Student: The target is the phosphopantetheine attachment site from Flavobacteriaceae.

Target sequence: MKSEELSVKSHKLWSDVLSNEKINREEDFFDQGGTSLSLIELISKTKEHFSVSLKASDFEEGLSLEIYEGLILKSMNKEPQKVV

Starting nanobody, numbered sequentially: EVQLLESGGGLVQPGGSLRLSCAASGRTFNLFAMAWFRQAPGKERELVSEITRGHRIYYADSVKGRFTISRDNSKNTLYLQMNSLKPEDTAVYYCNALEFTDDDVKQYWGQGTLVTVSS

The predicted pose of the binder on its target:
Amino acid sequence: MKSEELSVKSHKLWSDVLSNEKINREEDFFDQGGTSLSLIELISKTKEHFSVSLKASDFEEGLSLEIYEGLILKSMNKEPQKVV
Amino acid sequence: EVQLLESGGGLVQPGGSLRLSCAASGRTFNLFAMAWFRQAPGKERELVSEITRGHRIYYADSVKGRFTISRDNSKNTLYLQMNSLKPEDTAVYYCNALEFTDDDVKQYWGQGTLVTVSS
Repeated sequence: MKSEELSVKSHKLWSDVLSNEKINREEDFFDQGGTSLSLIELISKTKEHFSVSLKASDFEEGLSLEIYEGLILKSMNKEPQKVV
Repeated sequence: EVQLLESGGGLVQPGGSLRLSCAASGRTFNLFAMAWFRQAPGKERELVSEITRGHRIYYADSVKGRFTISRDNSKNTLYLQMNSLKPEDTAVYYCNALEFTDDDVKQYWGQGTLVTVSS
């Protein structure tokens, strides 16, 4: 998947989950209206569309759309070393 | 596994107060969030308030300034202080907890406690 295609898909996914057309790429999910309900939906759709399992640590350290896309890109590369 | 038991519901007059409690038992240390939901007859269940492990608190607009969520980790108990109650607050109130594991997310629901606000 190309980086541009990823940005379009992830922006749409976040917009749908948060019910907001304006997503700040650097703001944390929960600071943009995220709740446990939208979090569950985000996790489910992330598995469905990208085959990535988001973890609690991903949200505790702050999860912006920009960081989210980075996690997906790392999963696609399947690096043999530690995952950040 | 987590079990949730709500208490504190009852009949109260408009303007009154109630405090709901939710006792959590089982594997409670890994809970990411705990929340109160409510469902009035003929309506969809709605999120009322939520507190996360990272100290983020959410309130629905309809309850802001009247309801206060808190959690006592030493007792594994979630609270909802409901002040200035209105007839539209009448609903069954459900406790909810969200647990993350490495491979999955799990929700746990209590059985609910009825709050009736009527003169």

Tutor: Every structure and every effect on binding here is computed, reflecting how a structure prediction model judges the interface, and none is measured.

Student: What does R56P + L98I do to the nanobody in the first trial?

Tutor: Predicted affinity is about the same, so the starting sequence remains the working design. In CDR2, R56 forms salt bridges with the target's D28 and D31 and lies against its F30. Proline gives these up, but neighbouring H55 picks up the target's F30 and the backbone of its F59, which may compensate. In CDR3, I98 keeps leucine's contact with target I40 and adds S36.

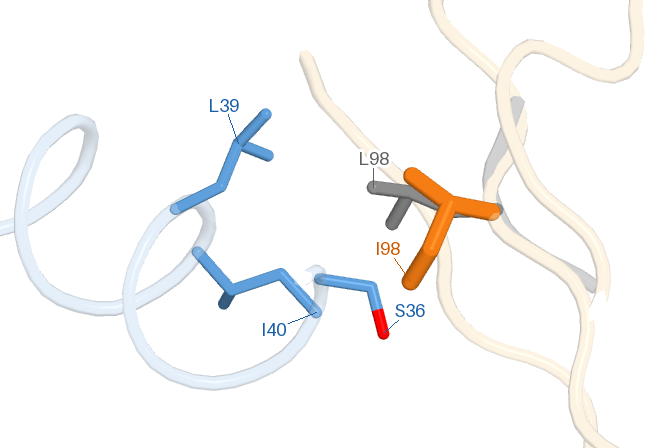
L98I beside S36, L39 and I40, with the old side chain gray, the new one orange and target residues blue. Only one of the repeated predictions is pictured each time, with dashes for its possible hydrogen bonds; the description keeps to bonds found in a majority of the models.

Student: And R56L + L98I?

Tutor: That pair is predicted to destabilize the complex, and it is dropped. The model cannot place the binder reliably, leaving no new contacts to read. Only position 56 differs from the previous trial, so leucine fares worse than proline here. Both remove the salt bridges, so that loss alone cannot explain it.

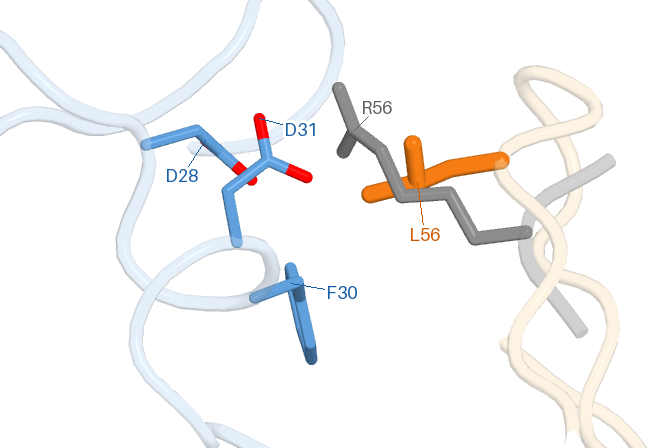
R56L with target D28, F30 and D31.

Student: What about F100L + V105Y in CDR3?

Tutor: The model finds this version more likely to bind, and it becomes the working design. L100 keeps the phenylalanine's hydrophobic contacts with target L39, A56 and F59, while letting go of I43 and K55. Where V105 only grazes target I43, tyrosine rests on I40. Covering that nonpolar side chain may help, though the substitutions share the credit.

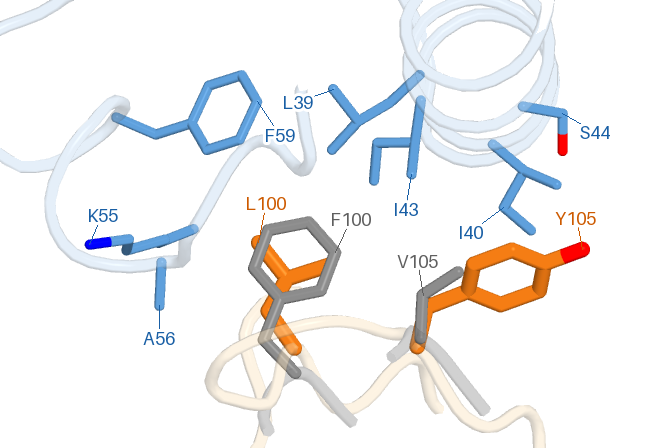
F100L and V105Y among target L39, I40, I43, A56 and F59.

Student: How does R53K + D104G fare?

Tutor: Predicted affinity is higher, and both substitutions carry forward. The contacts don't explain why. In the working design, CDR2 position 53 has no lasting contact as either arginine or lysine. In CDR3, D104 gives up a salt bridge with target K47, and glycine merely brushes I43, K47 and L54. That salt bridge appears dispensable.

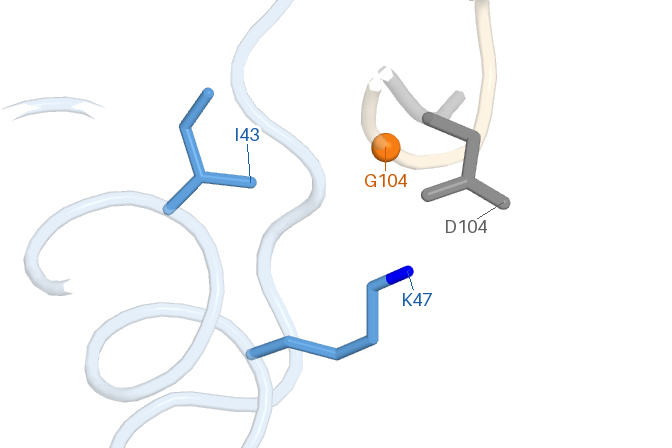
D104G near target I43 and K47.

Student: What happens with N30S + T52V?

Tutor: They are predicted to stabilize the complex and join the working design. The binder's position 30, in CDR1, makes no steady contact before or after. In CDR2, T52 has none either, but valine settles against the target's F30. Replacing a hydroxyl with a methyl plausibly suits that aromatic ring, although N30S could also contribute.

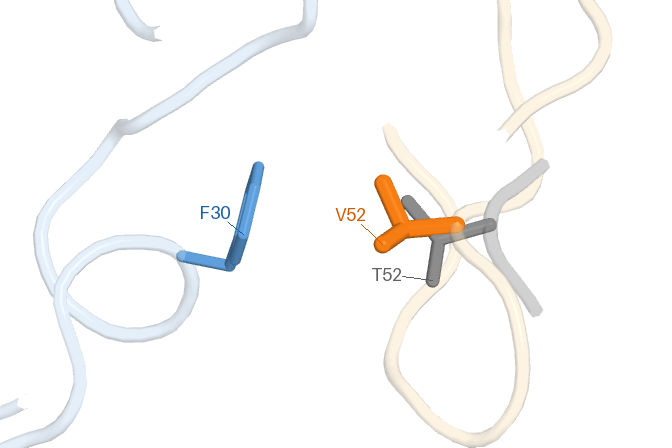
T52V beside target F30.

Student: What does E50I + Y105A give?

Tutor: A binder far less likely to bind, by the model, so neither is kept. E50, in CDR2, hydrogen bonds to both the backbone and side chain of target S36. Isoleucine touches the target's S36 and F30 but cannot make those bonds. A105 still meets target I40, yet the binder shifts and R56 loses its salt bridge to target D31. E50 may be fixing the binder's position.

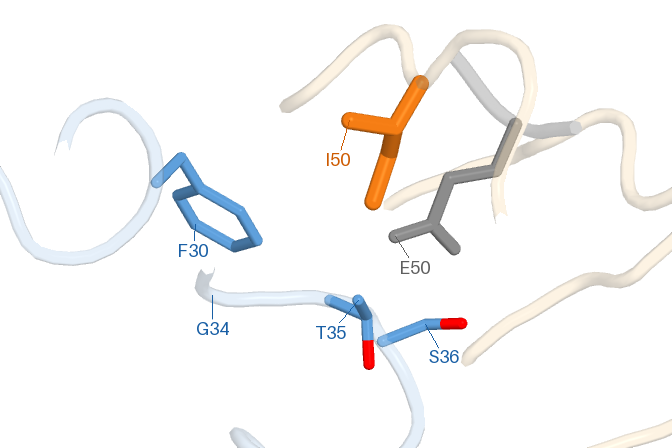
E50I with target F30, G34, T35 and S36.

Student: And E50P + L98Y?

Tutor: Predicted affinity falls sharply, and the working design stands. No dependable binding arrangement emerges. Proline cannot supply E50's hydrogen bonds to target S36 and may distort its own strand, while tyrosine may be too bulky where L98 fits against target S36 and I40. Either could be responsible.

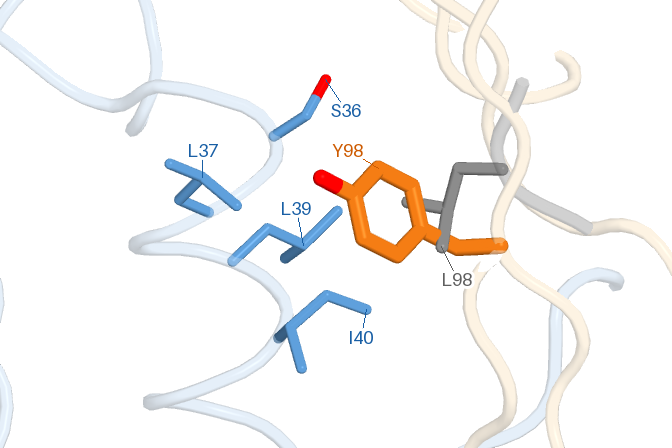
L98Y near target S36, L37, L39 and I40.

Student: How about L100D + G104Y?

Tutor: This is predicted to destabilize the complex severely and is set aside. D100 hydrogen bonds to the backbone of target A56 but abandons leucine's packing on L39, A56 and F59. Y104 finds no stable partner. The binder also moves, pulling its F32 off the target's F30, L39 and F59. A charge probably sits badly in this hydrophobic patch.

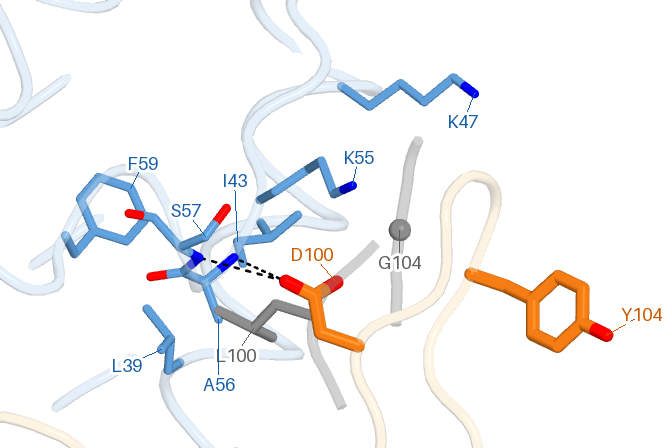
L100D and G104Y with target L39, I43, K47, A56 and F59.

Student: What do L98I + L100K do?

Tutor: By the model, binding becomes much less likely, so nothing changes in the working design. The prediction is too uncertain to show what replaces the leucines' packing. Since I98 is tolerated in the first trial, suspicion falls on lysine. Together with the aspartate result, this suggests that target L39, A56 and F59 disfavor either charge.

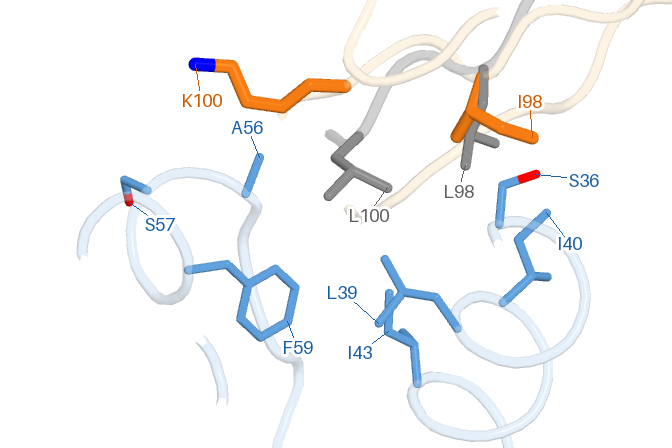
L100K and L98I near target S36, L39, I40, A56 and F59.

Student: What about V52T + H55G in CDR2?

Tutor: Predicted affinity is lower, and the pair is discarded. T52 still meets the target's F30, though with a more polar side chain. G55 loses the histidine's glancing contacts with target D28, F59 and G62. Added polarity or a looser loop could matter, but such small contact changes don't settle it.

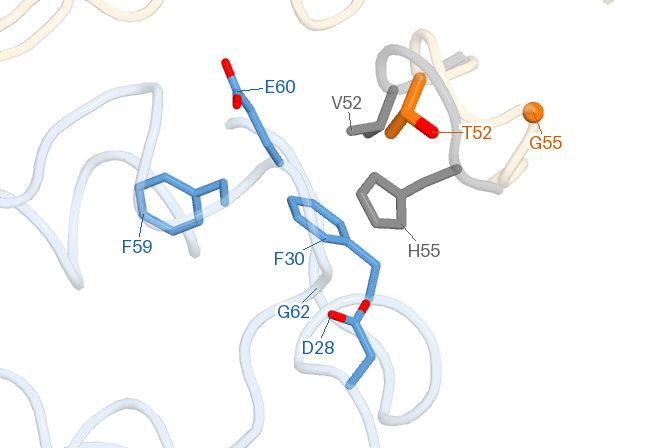
V52T and H55G with target D28, F30, F59 and G62.

Student: And V52D + Q107L?

Tutor: The complex is predicted to be less stable, so the working design keeps V52 and Q107. Aspartate hardly reaches the target's F30, while L107 in CDR3 touches target I40 as glutamine does. Elsewhere, the binder's F32 loses target L39 and F59, and its L98 loses I40. A charge beside the aromatic ring may unsettle the surrounding packing.

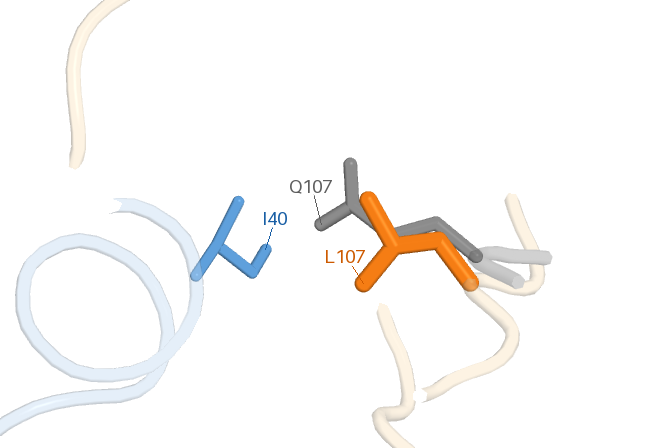
Q107L beside target I40.

Student: What is the result of F32I + Y58T?

Tutor: This variant is less likely to bind, according to the model, and is not adopted. In CDR1, I32 meets the same target residues as phenylalanine: F30, L39 and F59. In CDR2, threonine loses the contact Y58 makes with target T35. That is the visible loss, though isoleucine may also fill the aromatic patch less well.

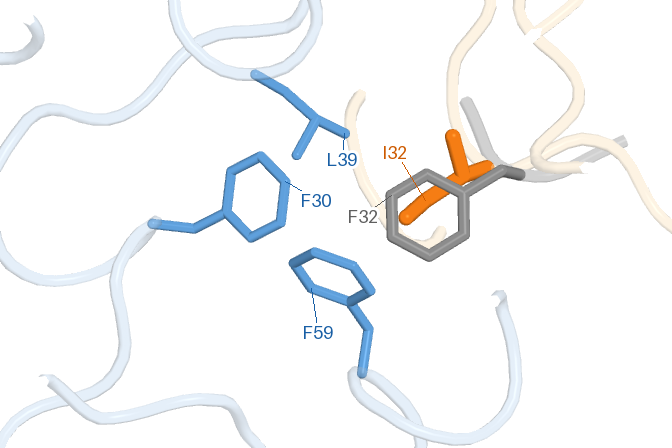
F32I against target F30, L39 and F59.

Student: How does V52A + R56N turn out?

Tutor: Predicted affinity drops, and both are left behind. A52 still touches the target's F30, but offers less surface. N56 swaps arginine's salt bridge to target D31 for a hydrogen bond and no longer lies on F30. Thinner coverage of that ring may matter, although the earlier proline shows that R56 can be replaced when other contacts form.

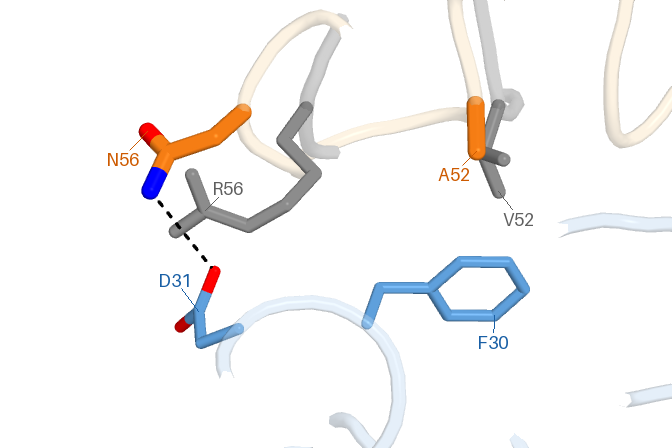
R56N and V52A with target F30 and D31.

Student: What about Y58E + L100M?

Tutor: They are predicted to destabilize the complex, so the working design is unchanged. E58 loses tyrosine's contact with target T35 and just skims F30. M100 keeps target A56 and F59 but trades L39 for I43, and the binder's D103 loses its backbone hydrogen bond to target K47. Methionine costs less than the pairs with a charge at 100, consistent with a hydrophobic preference.

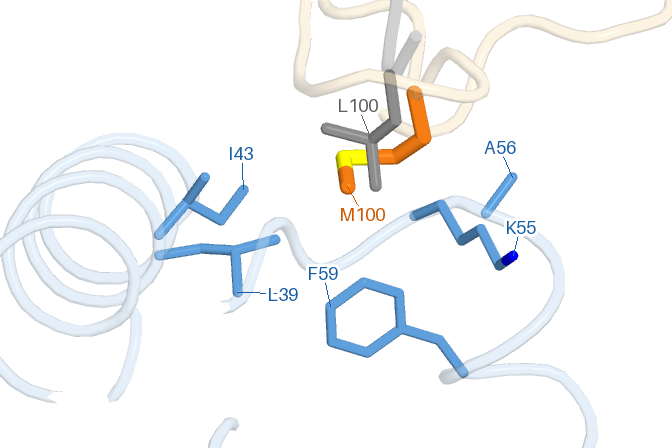
L100M among target L39, I43, K55, A56 and F59.

Student: And L100F + Y105A?

Tutor: The model rates binding as less likely, and neither is retained. F100 regains target I43 and K55, but A105 leaves I40 and only grazes I43, while the binder's L98 loses target S36. This roughly reverses the third trial. Wider contact at 100 seems not to make up for losing the tyrosine, though phenylalanine itself may fit less well.

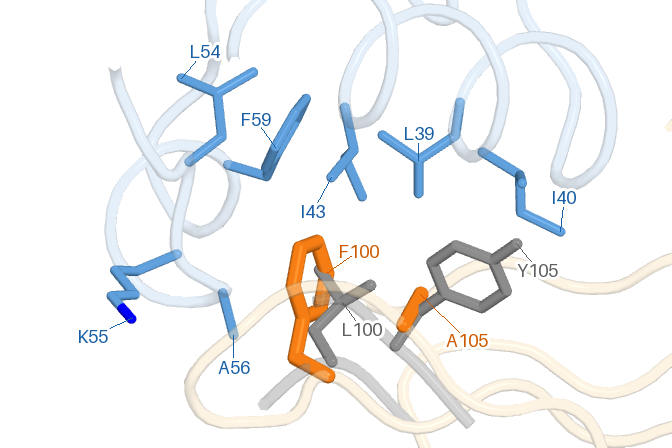
L100F and Y105A with target L39, I40, I43, K55, A56 and F59.

Student: What comes of L98S + D102Y?

Tutor: A much lower predicted affinity, so the working design stays. The model reaches no trustworthy placement. Serine removes the nonpolar bulk L98 lays against target S36 and I40, whereas D102, also in CDR3, has only marginal contact with target S53 and K55. That makes serine the likelier cause, without clearing tyrosine.

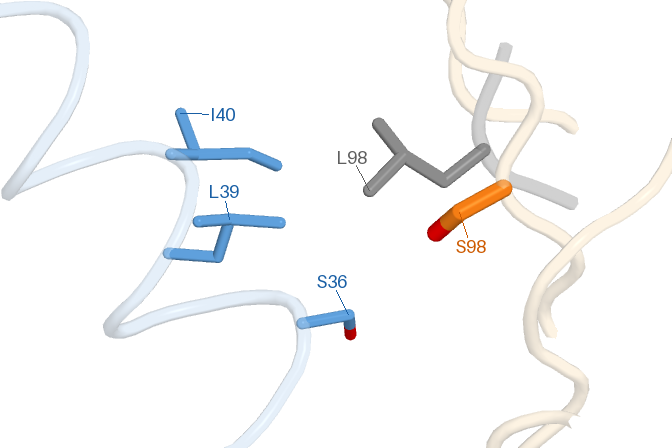
L98S near target S36, L39 and I40.

Student: How do F32Y + E50D compare?

Tutor: Predicted affinity is essentially unchanged, and the working design keeps F32 and E50. Y32 packs against the target's F30, L39 and F59, just as phenylalanine does. D50 no longer touches target T35 but preserves the hydrogen bonds to S36. Set beside isoleucine and proline, this suggests that an acceptor at 50 matters more than its exact length.

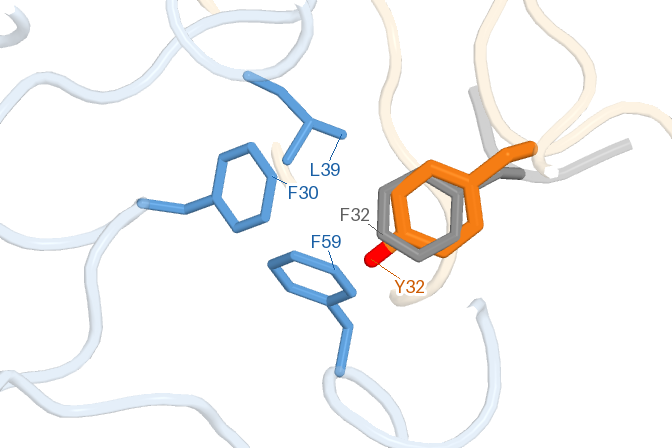
F32Y against target F30, L39 and F59.

Student: What about L98V + Y105G?

Tutor: That combination is predicted to destabilize the complex and is not carried forward. V98 still touches target S36 and I40, but G105 scarcely reaches I40, and the binder's E50 and Y58 both lose target T35. A new salt bridge from D103 to target K47 replaces the backbone hydrogen bond without rescuing the result. Shrinking both side chains probably leaves I40 poorly covered.

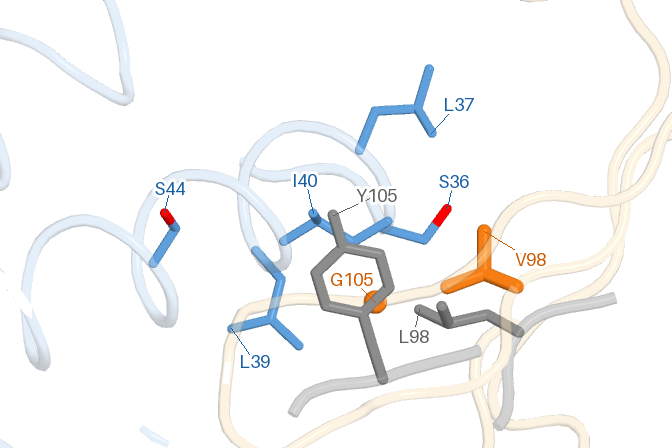
L98V and Y105G with target S36, L37, L39, I40 and S44.

Student: Which design is best overall?

Tutor: The working design from the fifth trial, carrying N30S + T52V + R53K + F100L + D104G + V105Y. Its predicted affinity is far higher than the start's, though the modelled interface is only moderately confident.

Final sequence: EVQLLESGGGLVQPGGSLRLSCAASGRTFSLFAMAWFRQAPGKERELVSEIVKGHRIYYADSVKGRFTISRDNSKNTLYLQMNSLKPEDTAVYYCNALELTDDGYKQYWGQGTLVTVSS

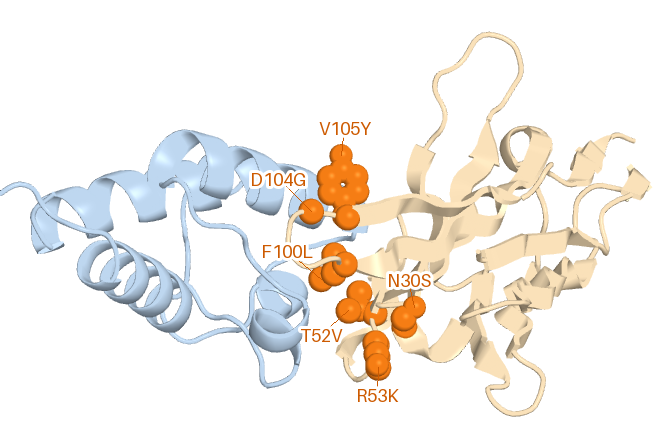
The final complex, with the target pale blue, the binder pale orange and side chains that differ from the start as orange spheres.

Student: So what does this target want from a binder?

Tutor: The predictions favor nonpolar coverage of the target's F30, L39, A56 and F59, supplied by an aromatic residue at binder position 32, valine at 52 and leucine at 100. They favor covering target I40 with leucine or isoleucine at 98 and tyrosine at 105, with Q107 alongside. Within that packing, an acidic side chain at 50 hydrogen bonds to target S36.

Around the edges, the binder's Y58 and framework L47 rest on target T35, its framework F37 meets L37, its R56 pairs with D31, and its D103 backbone bonds to K47. Salt bridges to target K47 appear optional.

The predictions disfavor charge at 52 or 100, loss of the acceptor at 50, tyrosine or serine at 98, and small residues at 58 or 105. Because every trial pairs substitutions, these preferences for individual positions remain inferences.